A binder for this site on the alphaproteobacterial serine/threonine-protein kinase BtrW faces two kinds of chemistry at once: exposed hydrophobic side chains, which favor burial, lie beside glutamates, which are costly to shield from water. The binder here is an antibody Fv. Every structure and every effect on binding comes from a predictive model's assessment of the interface, not from measurement.

Target sequence: MADSIRLDCIATESDVRDLLIDLRARLLAATLSVEDCGTIEIALAEALNNIVEHAFPSDAPGRIALRLHLSPARLRCELRDQGTALPGLAPPDSSLPELTGPPETLPEGGFGWSLIRTLTERLHYERHDGENRLTLEFNLRPS

Starting antibody: VH: QVQLVQSGAEVKKPGASVKVSCKAFGYTFTNYYIHWVRQAPGQGLEWVGWINSISGFANYAQKFQGRVTMTRDTSISTAYMELSRLRSDDTAVYYCARLDRKRTSLDIWGQGTMVTVSS VL: DIQMTQSPSSVSASVGDRVTIACRASESIGNNLNWYQQRPGKAPQLLIYAASNLHSGVPSRFSGSGSGTDFTLTINSLQPEDFATYYCQQLDPLKSTFGGGTKLEIK

Here is the predicted structure of the unmutated complex.
């Protein structure tokens, strides 16, 4: 049976940092390897950072919900927020940047999304009823 | 003014360690990765690794794995690179540089720190 | 690791000349390529990101082009301050590599 862990924060830099500290403690308590913890922390830090930068006005941050589903070989992470949808309704593709539209409407690409894609086994985004949902899946090393 | 200011030149003997500092000014330190790049005299640029300033997680080039440690202190907006078991071919200028995550580029560089390893 | 090969290793040119510097990646890197200028005794400075976009404050005589594996930096109408070494860089999130550099010297 998969374990379920919930973490919530407001979409600010400081609240994300506090969430990541709690996340590390939870992953270590679940006996994940230091290497897997590092991989998961970096990918989620970048995903959370993207929500802080793009989903809400800086003077009116909304809430972020993180749900973790742990099984022996896999960790599935779901991030939810009610902020602005990702441009193009998908994570940016770092190899083919959008070249049309005003600069403020161009999709954000770059290092963070490339890192998330490299560190995850699967990355999936959906938008339903005003809610963003980003799913990150990680393969876990045998303990 | 956005800038990175590095510690002063170091002279070391083979086998010693060196720790170079890189202090950030004029921007929110925890929003950026810090990369370290070195350059031996008369040679090109060589990437050493990066540190994520918010999490403290670091990633190193394979050549330096086991000899380099990158850390940071968010309370003083400072990144550090420590290189151990120095040898003469570690003589180089060591640069820190800020990663612009959106443009995936090193947009601000420190002035460099000369590390000389001589017997 | 992705190997980055620059050519030529050095070039001699005069003020007013047009110079083209090539950079080749050992595998496709899309447009994820940066160009840096390093004047003697100075730290590198970013010129171009994402193959073709000028960094803020970079003169328009600099331009970049290419995608995939083959990239070029072009300097139109060289100025005295352009005599420097130029480096390309790919910045994979887990590993980064620089080209070997191209030294641009006054003729």
């Amino acid at each position: 049976m998969a374990d379920s862990i919930r973490l919530d924060c407001i979409a600010t830099e400081s609240d994300v940092r506090d969430l990541l500290i709690d996340l590390r403690a939870r992953l270590l308590a679940a006996t994940l390897s230091v290497e897997d913890c590092g991989t998961i922390e970096i990918a989620l830090a970048e995903a959370l950072n993207n929500i802080v930068e793009h989903a809400f006005p800086s003077d009116a941050p909304g809430r972020i919900a993180l749900r973790l589903h742990l099984s022996p070989a896999r960790l599935r992470c779901e991030l939810r927020d009610q902020g602005t949808a990702l441009p193009g309704l998908a994570p940016p593709d770092s190899s083919l940047p959008e070249l049309t539209g005003p600069p403020e409407t161009l999709p954000e690409g770059g290092f963070g999304w490339s890192l998330i894609r490299t560190l995850t086994e699967r990355l999936h985004y959906e938008r339903h009823d005003g809610e963003n949902r980003l799913t990150l899946e990680f393969n876990l090393r045998p303990s | 003014q956005v800038q990175l200011v590095q510690s002063g030149a170091e002279v070391k003997k083979p086998g010693a360690s060196v720790k170079v500092s890189c202090k950030a000014f004029g921007y929110t330190f925890t929003n950026y990765y810090i990369h370290w790049v070195r350059q031996a005299p008369g040679q090109g640029l060589e990437w050493v690794g990066w540190i994520n300033s918010i999490s403290g997680f670091a990633n190193y080039a394979q050549k330096f794995q086991g000899r380099v440690t990158m850390t940071r202190d968010t309370s003083i907006s400072t990144a550090y690179m420590e290189l151990s078991r120095l040898r003469s071919d570690d003589t180089a200028v060591y640069y820190c540089a800020r990663l612009d995550r959106k443009r995936t580029s090193l947009d601000i560089w420190g002035q460099g720190t000369m590390v000389t390893v001589s017997s | 690791d992705i190997q980055m090969t620059q050519s030529p290793s050095s070039v001699s040119a005069s003020v007013g000349d047009r110079v083209t510097i090539a950079c080749r990646a050992s595998e496709s890197i899309g447009n994820n390529l940066n160009w840096y200028q390093q004047r003697p005794g100075k730290a590198p400075q970013l010129l171009i990101y994402a193959a073709s976009n000028l960094h803020s404050g970079v003169p328009s005589r600099f331009s970049g082009s290419g995608s995939g594996t083959d990239f070029t930096l072009t300097i139109n109408s060289l100025q005295p301050e352009d005599f420097a070494t130029y480096y390309c860089q790919q910045l994979d999130p887990l590993k980064s590599t620089f080209g070997g550099g191209t030294k641009l010297e006054i003729k």

Antibody residues are marked heavy or light and numbered sequentially along each chain; unmarked residues belong to the target.

Round 1 changes heavy Ile54 to Phe and heavy Arg101 to Lys, which together are predicted to help binding. In CDR-H2, the isoleucine rests against Arg17, whereas the larger ring reaches Glu13, Val16 and Asn49. In CDR-H3, lysine keeps arginine's salt bridges to Glu46 and Glu53 and its backbone hydrogen bond with Phe111, while adding packing against Phe111. Either change could be responsible, and both are carried forward.

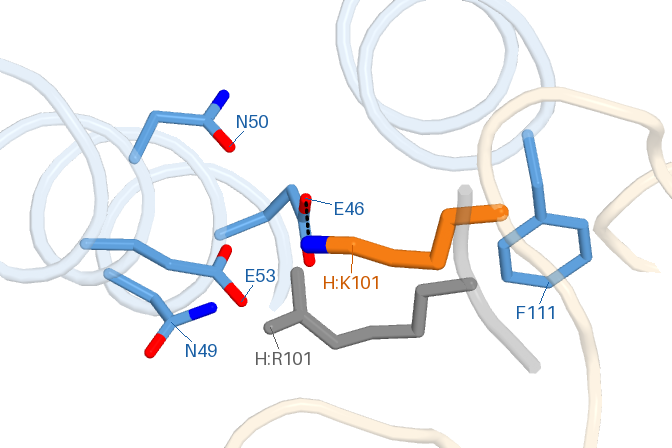
Heavy Arg101 to Lys near Glu46, Glu53 and Phe111, with the old side chain gray, the new one orange and target residues blue. Each close-up shows one of several predicted models, with close polar atoms joined by dashes; the discussion ignores those that don't recur across predictions.

In round 2, the variant with heavy Ser55 to Ala and light Gly30 to Lys is computed to bind better. The alanine, like the serine, only grazes the target. The lysine gives a previously unengaged CDR-L1 position a hydrogen bond and packing with Ser95, a plausible but unisolated source of the gain. Both changes are kept.

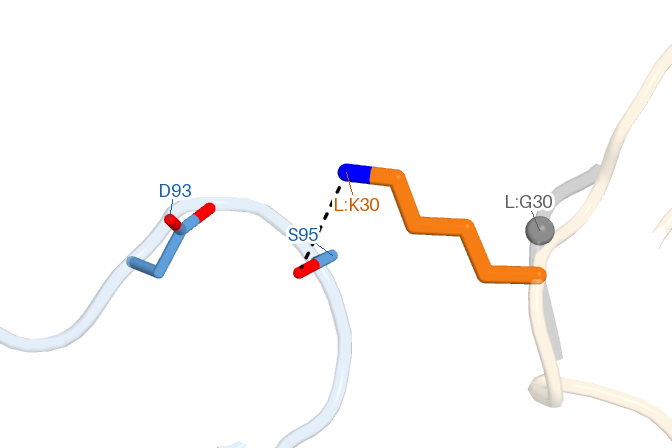
Light Gly30 to Lys near Asp93 and Ser95.

Round 3 changes heavy Leu99 to Ile and heavy Lys101 to Glu, and modelled affinity falls far below the running best. Isoleucine still lies against Phe111. Glutamate preserves the backbone bond but replaces the salt bridge to Glu46 with two neighboring negative charges, making repulsion the likelier cause. Neither change is kept.

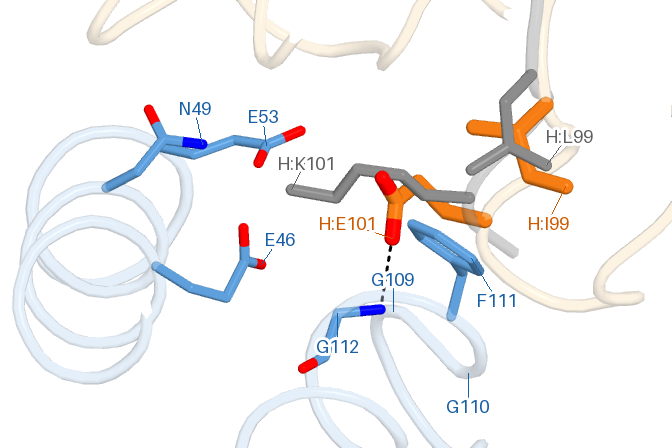
Heavy Lys101 to Glu and heavy Leu99 to Ile near Glu46, Glu53 and Phe111.

Per the model, round 4's heavy Lys101 to Asn and light Asn31 to Trp probably impair recognition severely. The tryptophan trades several glancing contacts for packing on Pro97. The neutral asparagine loses the Glu46 salt bridge, and heavy Phe54 and heavy Thr104 each lose a hydrogen bond. The missing charge may again matter, and the pair is dropped.

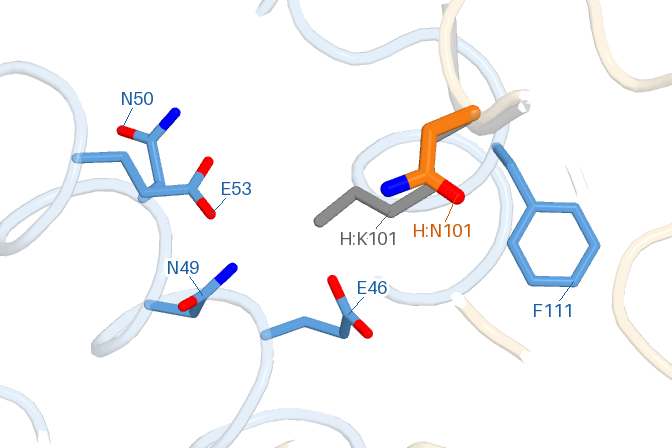
Heavy Lys101 to Asn near Glu46, Glu53 and Phe111.

Round 5, light Asn32 to Tyr with light Asp92 to Gly, seems to hurt predicted binding greatly. Tyrosine extends the Leu96 contact to Pro97 and Leu99, while glycine merely brushes Phe111. Heavy Trp50, however, parts from Phe111 and Leu115, suggesting that the new loop contacts come at the expense of central packing. The running best stands.

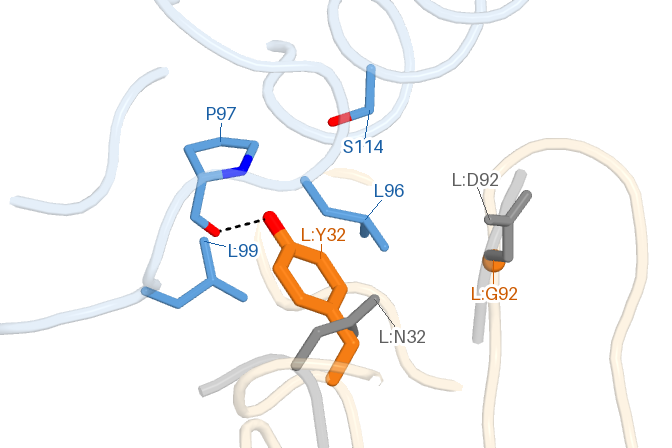
Light Asn32 to Tyr and light Asp92 to Gly near Leu96, Pro97, Leu99 and Ser114.

With heavy Phe54 to Asn and heavy Thr104 to Phe, the round 6 variant is expected to bind worse. Asparagine hydrogen-bonds to Arg17 and Asn49 but leaves Val16. The new phenylalanine touches more of the target, yet lacks threonine's hydrogen bond to the Phe111 backbone, and heavy Lys101 loses its salt bridge. Any of these losses could contribute, and both changes are discarded.

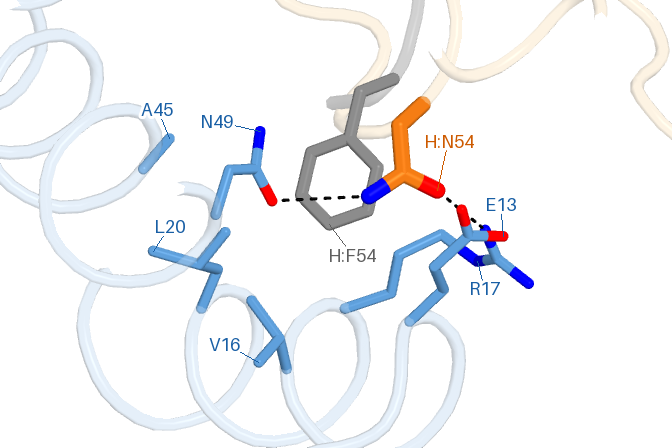
Heavy Phe54 to Asn near Glu13, Val16, Arg17 and Asn49.

Round 7 changes only heavy Phe54 to Tyr, and computed affinity declines. Tyrosine retains packing with Val16, Arg17 and Asn49 and hydrogen-bonds to the target backbone, but packing on Glu13 disappears, as does heavy Thr30's hydrogen bond to that residue. Accommodating the hydroxyl perhaps costs more than its bonds repay, and phenylalanine stays.

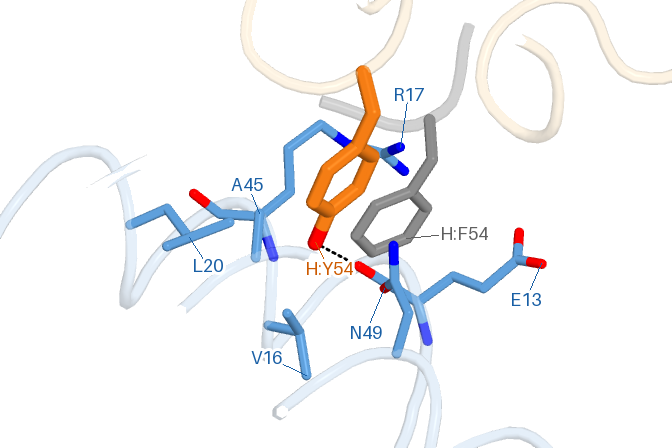
Heavy Phe54 to Tyr near Glu13, Val16, Arg17 and Asn49.

In round 8, the model suggests that heavy Phe57 to Leu leaves recognition intact. Leucine gives up Ala45 but still covers Glu41 and Ile42, and heavy Trp50 now also meets Ile42. A smaller hydrophobic group apparently suffices, though the change is not adopted.

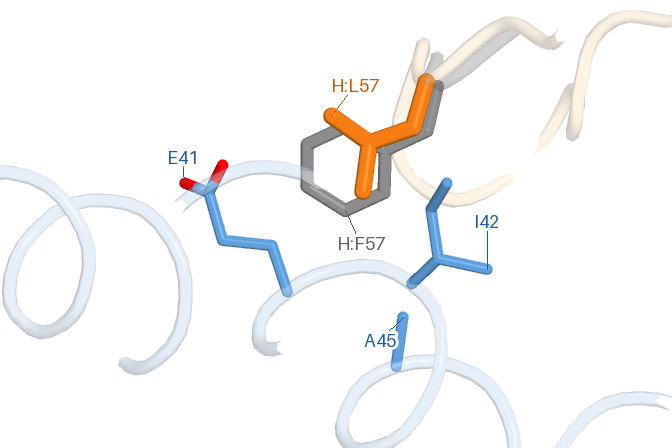
Heavy Phe57 to Leu near Glu41, Ile42 and Ala45.

Round 9 pairs heavy Leu99 to Lys with heavy Thr104 to Arg, and predicted binding suffers badly. Both original residues press against Phe111. The variant cannot be placed reliably, so its contacts are unknown, but burying charges beside an aromatic ring could carry a steep desolvation cost. Neither change survives.

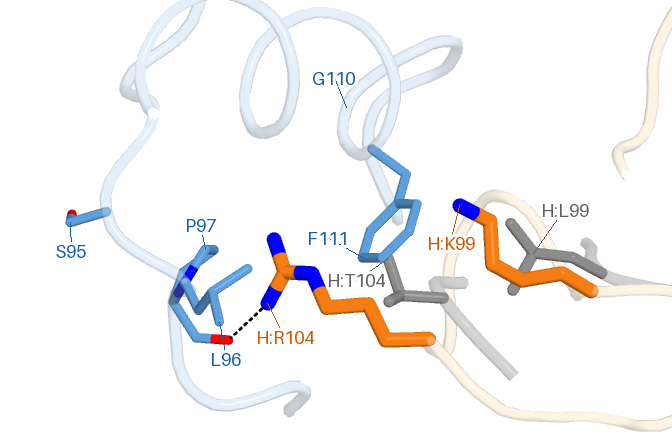
Heavy Thr104 to Arg and heavy Leu99 to Lys, with Leu96 and Phe111.

In round 10, the light Leu91 to Gln variant binds worse in the model. Glutamine still contacts Phe111, but heavy Trp50 no longer does. A polar amide probably fits this hydrophobic cluster less well, and leucine is retained.

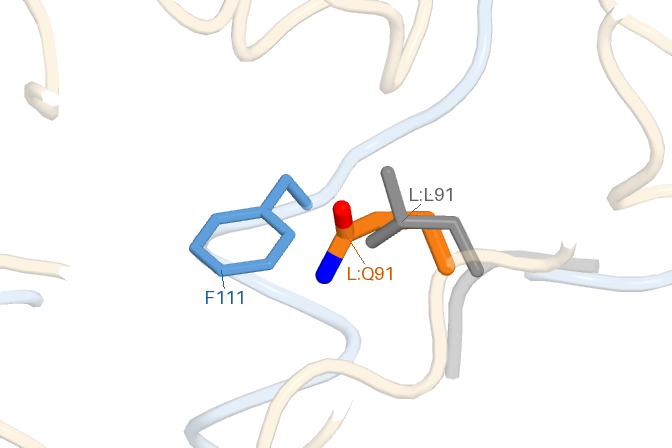
Light Leu91 to Gln beside Phe111.

Round 11 combines heavy Phe57 to Leu with heavy Arg103 to Gly, and computed affinity drops sharply. No dependable binding pose emerges. Since the leucine alone is neutral, suspicion falls on the glycine, although the arginine it replaces only skims the target's Pro103 and Leu106. The pair is set aside.

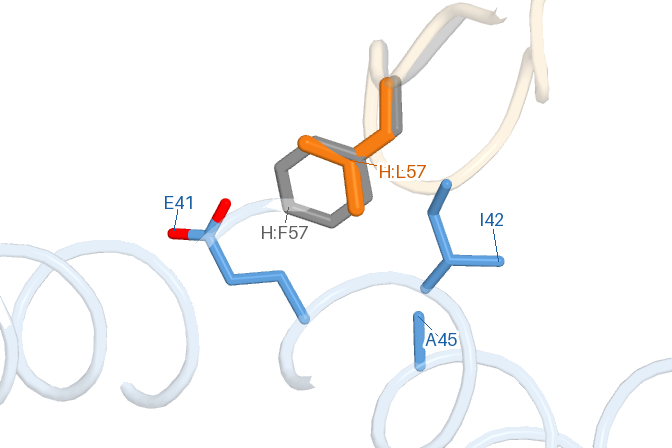
Heavy Phe57 to Leu, with Glu41, Ile42 and Ala45.

According to the model, round 12's heavy Phe54 to Leu and light Lys30 to Glu probably impair recognition. Leucine holds Glu13 and Asn49 but loses Val16 and Arg17, while glutamate forfeits the hydrogen bond to Ser95. The two effects cannot be separated, and the running best is unchanged.

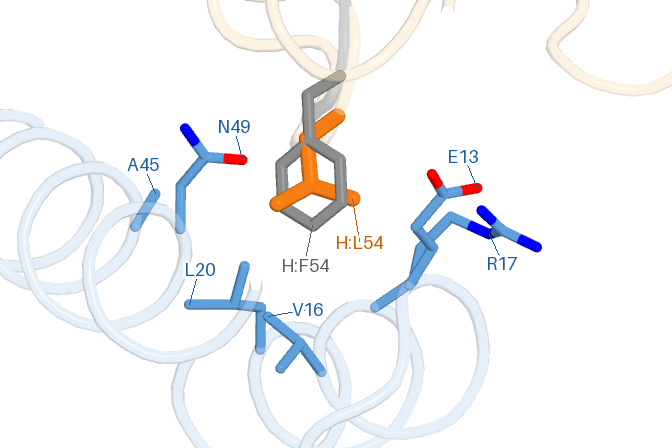
Heavy Phe54 to Leu near Glu13, Val16, Arg17 and Asn49.

Round 13, heavy Asn31 to Arg, is predicted to help binding. This CDR-H1 asparagine scarcely reaches Glu13 and Glu53, whereas arginine lies against Glu53. Its length and positive charge may suit the acidic surface, although no salt bridge is modelled. The change is carried forward, even though heavy Thr104 loses its hydrogen bond to Phe111.

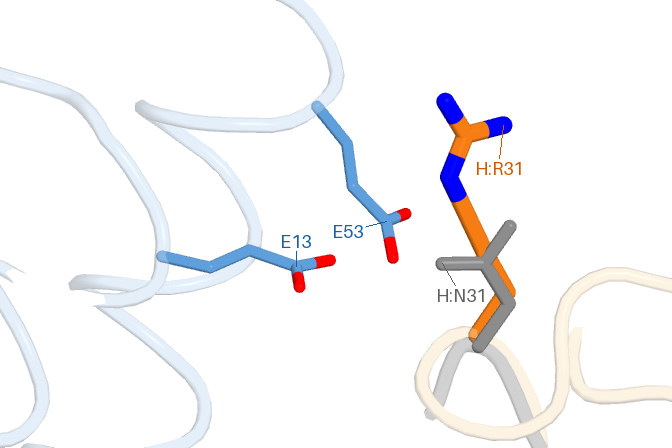
Heavy Asn31 to Arg near Glu13 and Glu53.

With heavy Arg103 to Gly alone, the round 14 variant is computed to bind far worse. The arginine makes only a faint contact with Leu96, yet without it the model finds no convincing placement. Contacts do not explain this; glycine may loosen CDR-H3, or the lost charge may matter at longer range. Arginine stays.

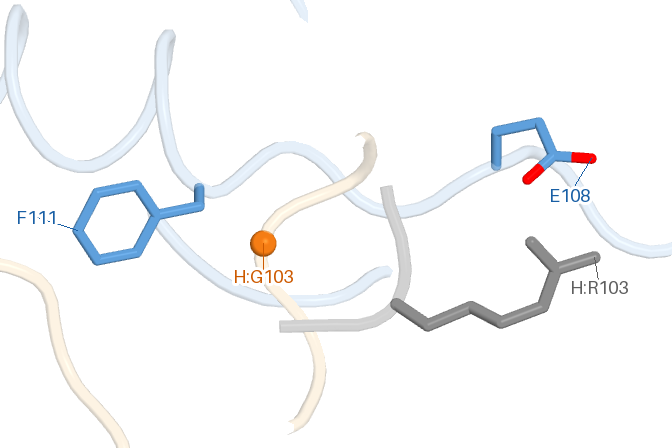
Heavy Arg103 to Gly, laid onto the earlier design's pose, with Glu108 and Phe111.

Round 15 changes heavy Phe57 to Leu and light Asp92 to Asn, and modelled affinity is on par with the running best. Leucine again keeps Glu41 and Ile42 while losing Ala45, and asparagine gives up only a marginal touch on Phe111. Neither is adopted.

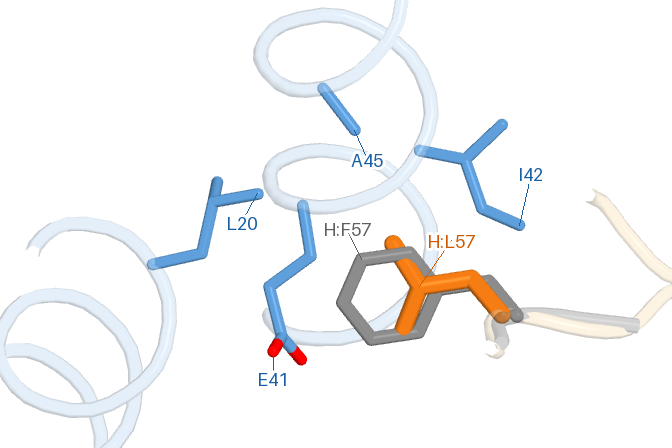
Heavy Phe57 to Leu near Leu20, Glu41, Ile42 and Ala45.

In round 16, heavy Tyr33 to Asn and light Asp92 to Glu probably impair recognition greatly, per the model. Glutamate remains as peripheral as aspartate. The short asparagine loses tyrosine's hydrogen bond to Glu46 and its packing on Phe111 and Leu115, and heavy Trp50 also releases those two hydrophobic residues. The tyrosine's removal is the likelier cause, and both changes are rejected.

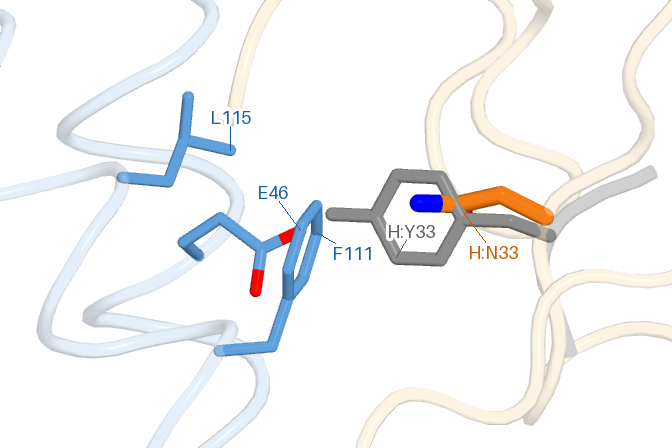
Heavy Tyr33 to Asn near Glu46, Phe111 and Leu115.

The best design overall comes from round 13 and is predicted to bind far better than the start. It carries heavy Asn31 to Arg, heavy Ile54 to Phe, heavy Ser55 to Ala, heavy Arg101 to Lys and light Gly30 to Lys.

Final antibody: VH: QVQLVQSGAEVKKPGASVKVSCKAFGYTFTRYYIHWVRQAPGQGLEWVGWINSFAGFANYAQKFQGRVTMTRDTSISTAYMELSRLRSDDTAVYYCARLDKKRTSLDIWGQGTMVTVSS VL: DIQMTQSPSSVSASVGDRVTIACRASESIKNNLNWYQQRPGKAPQLLIYAASNLHSGVPSRFSGSGSGTDFTLTINSLQPEDFATYYCQQLDPLKSTFGGGTKLEIK

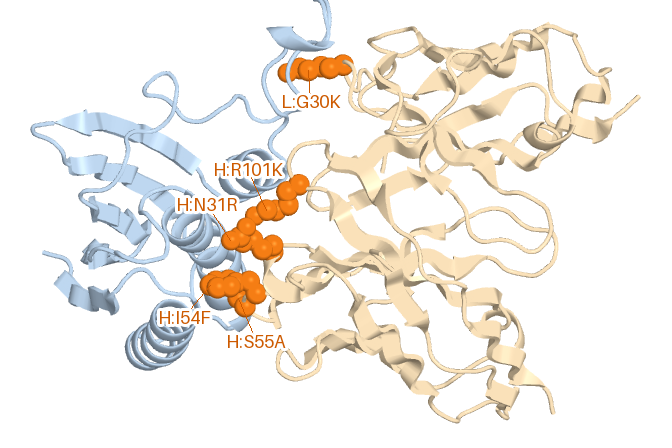
The final complex, with the target pale blue, the antibody pale orange and side chains that differ from the start as orange spheres.

The predictions favor a largely hydrophobic enclosure for Phe111 and Leu115, built from heavy Tyr33, heavy Trp50, heavy Leu99, heavy Thr104, light Leu91, light Pro93 and light Leu94. At the adjoining acidic patch, they favor a positive charge at heavy 101 and a tyrosine hydroxyl at heavy 33 for Glu46, with arginine at heavy 31 facing Glu53. Phenylalanine is preferred at heavy 54, while heavy 57 accepts phenylalanine or leucine, and lysine at light 30 may add a useful contact with Ser95. They disfavor variants that remove the charge at heavy 101, replace the leucines around Phe111 with polar or charged residues, draw heavy Trp50 off that ring, or put glycine at heavy 103, however little that position appears to touch.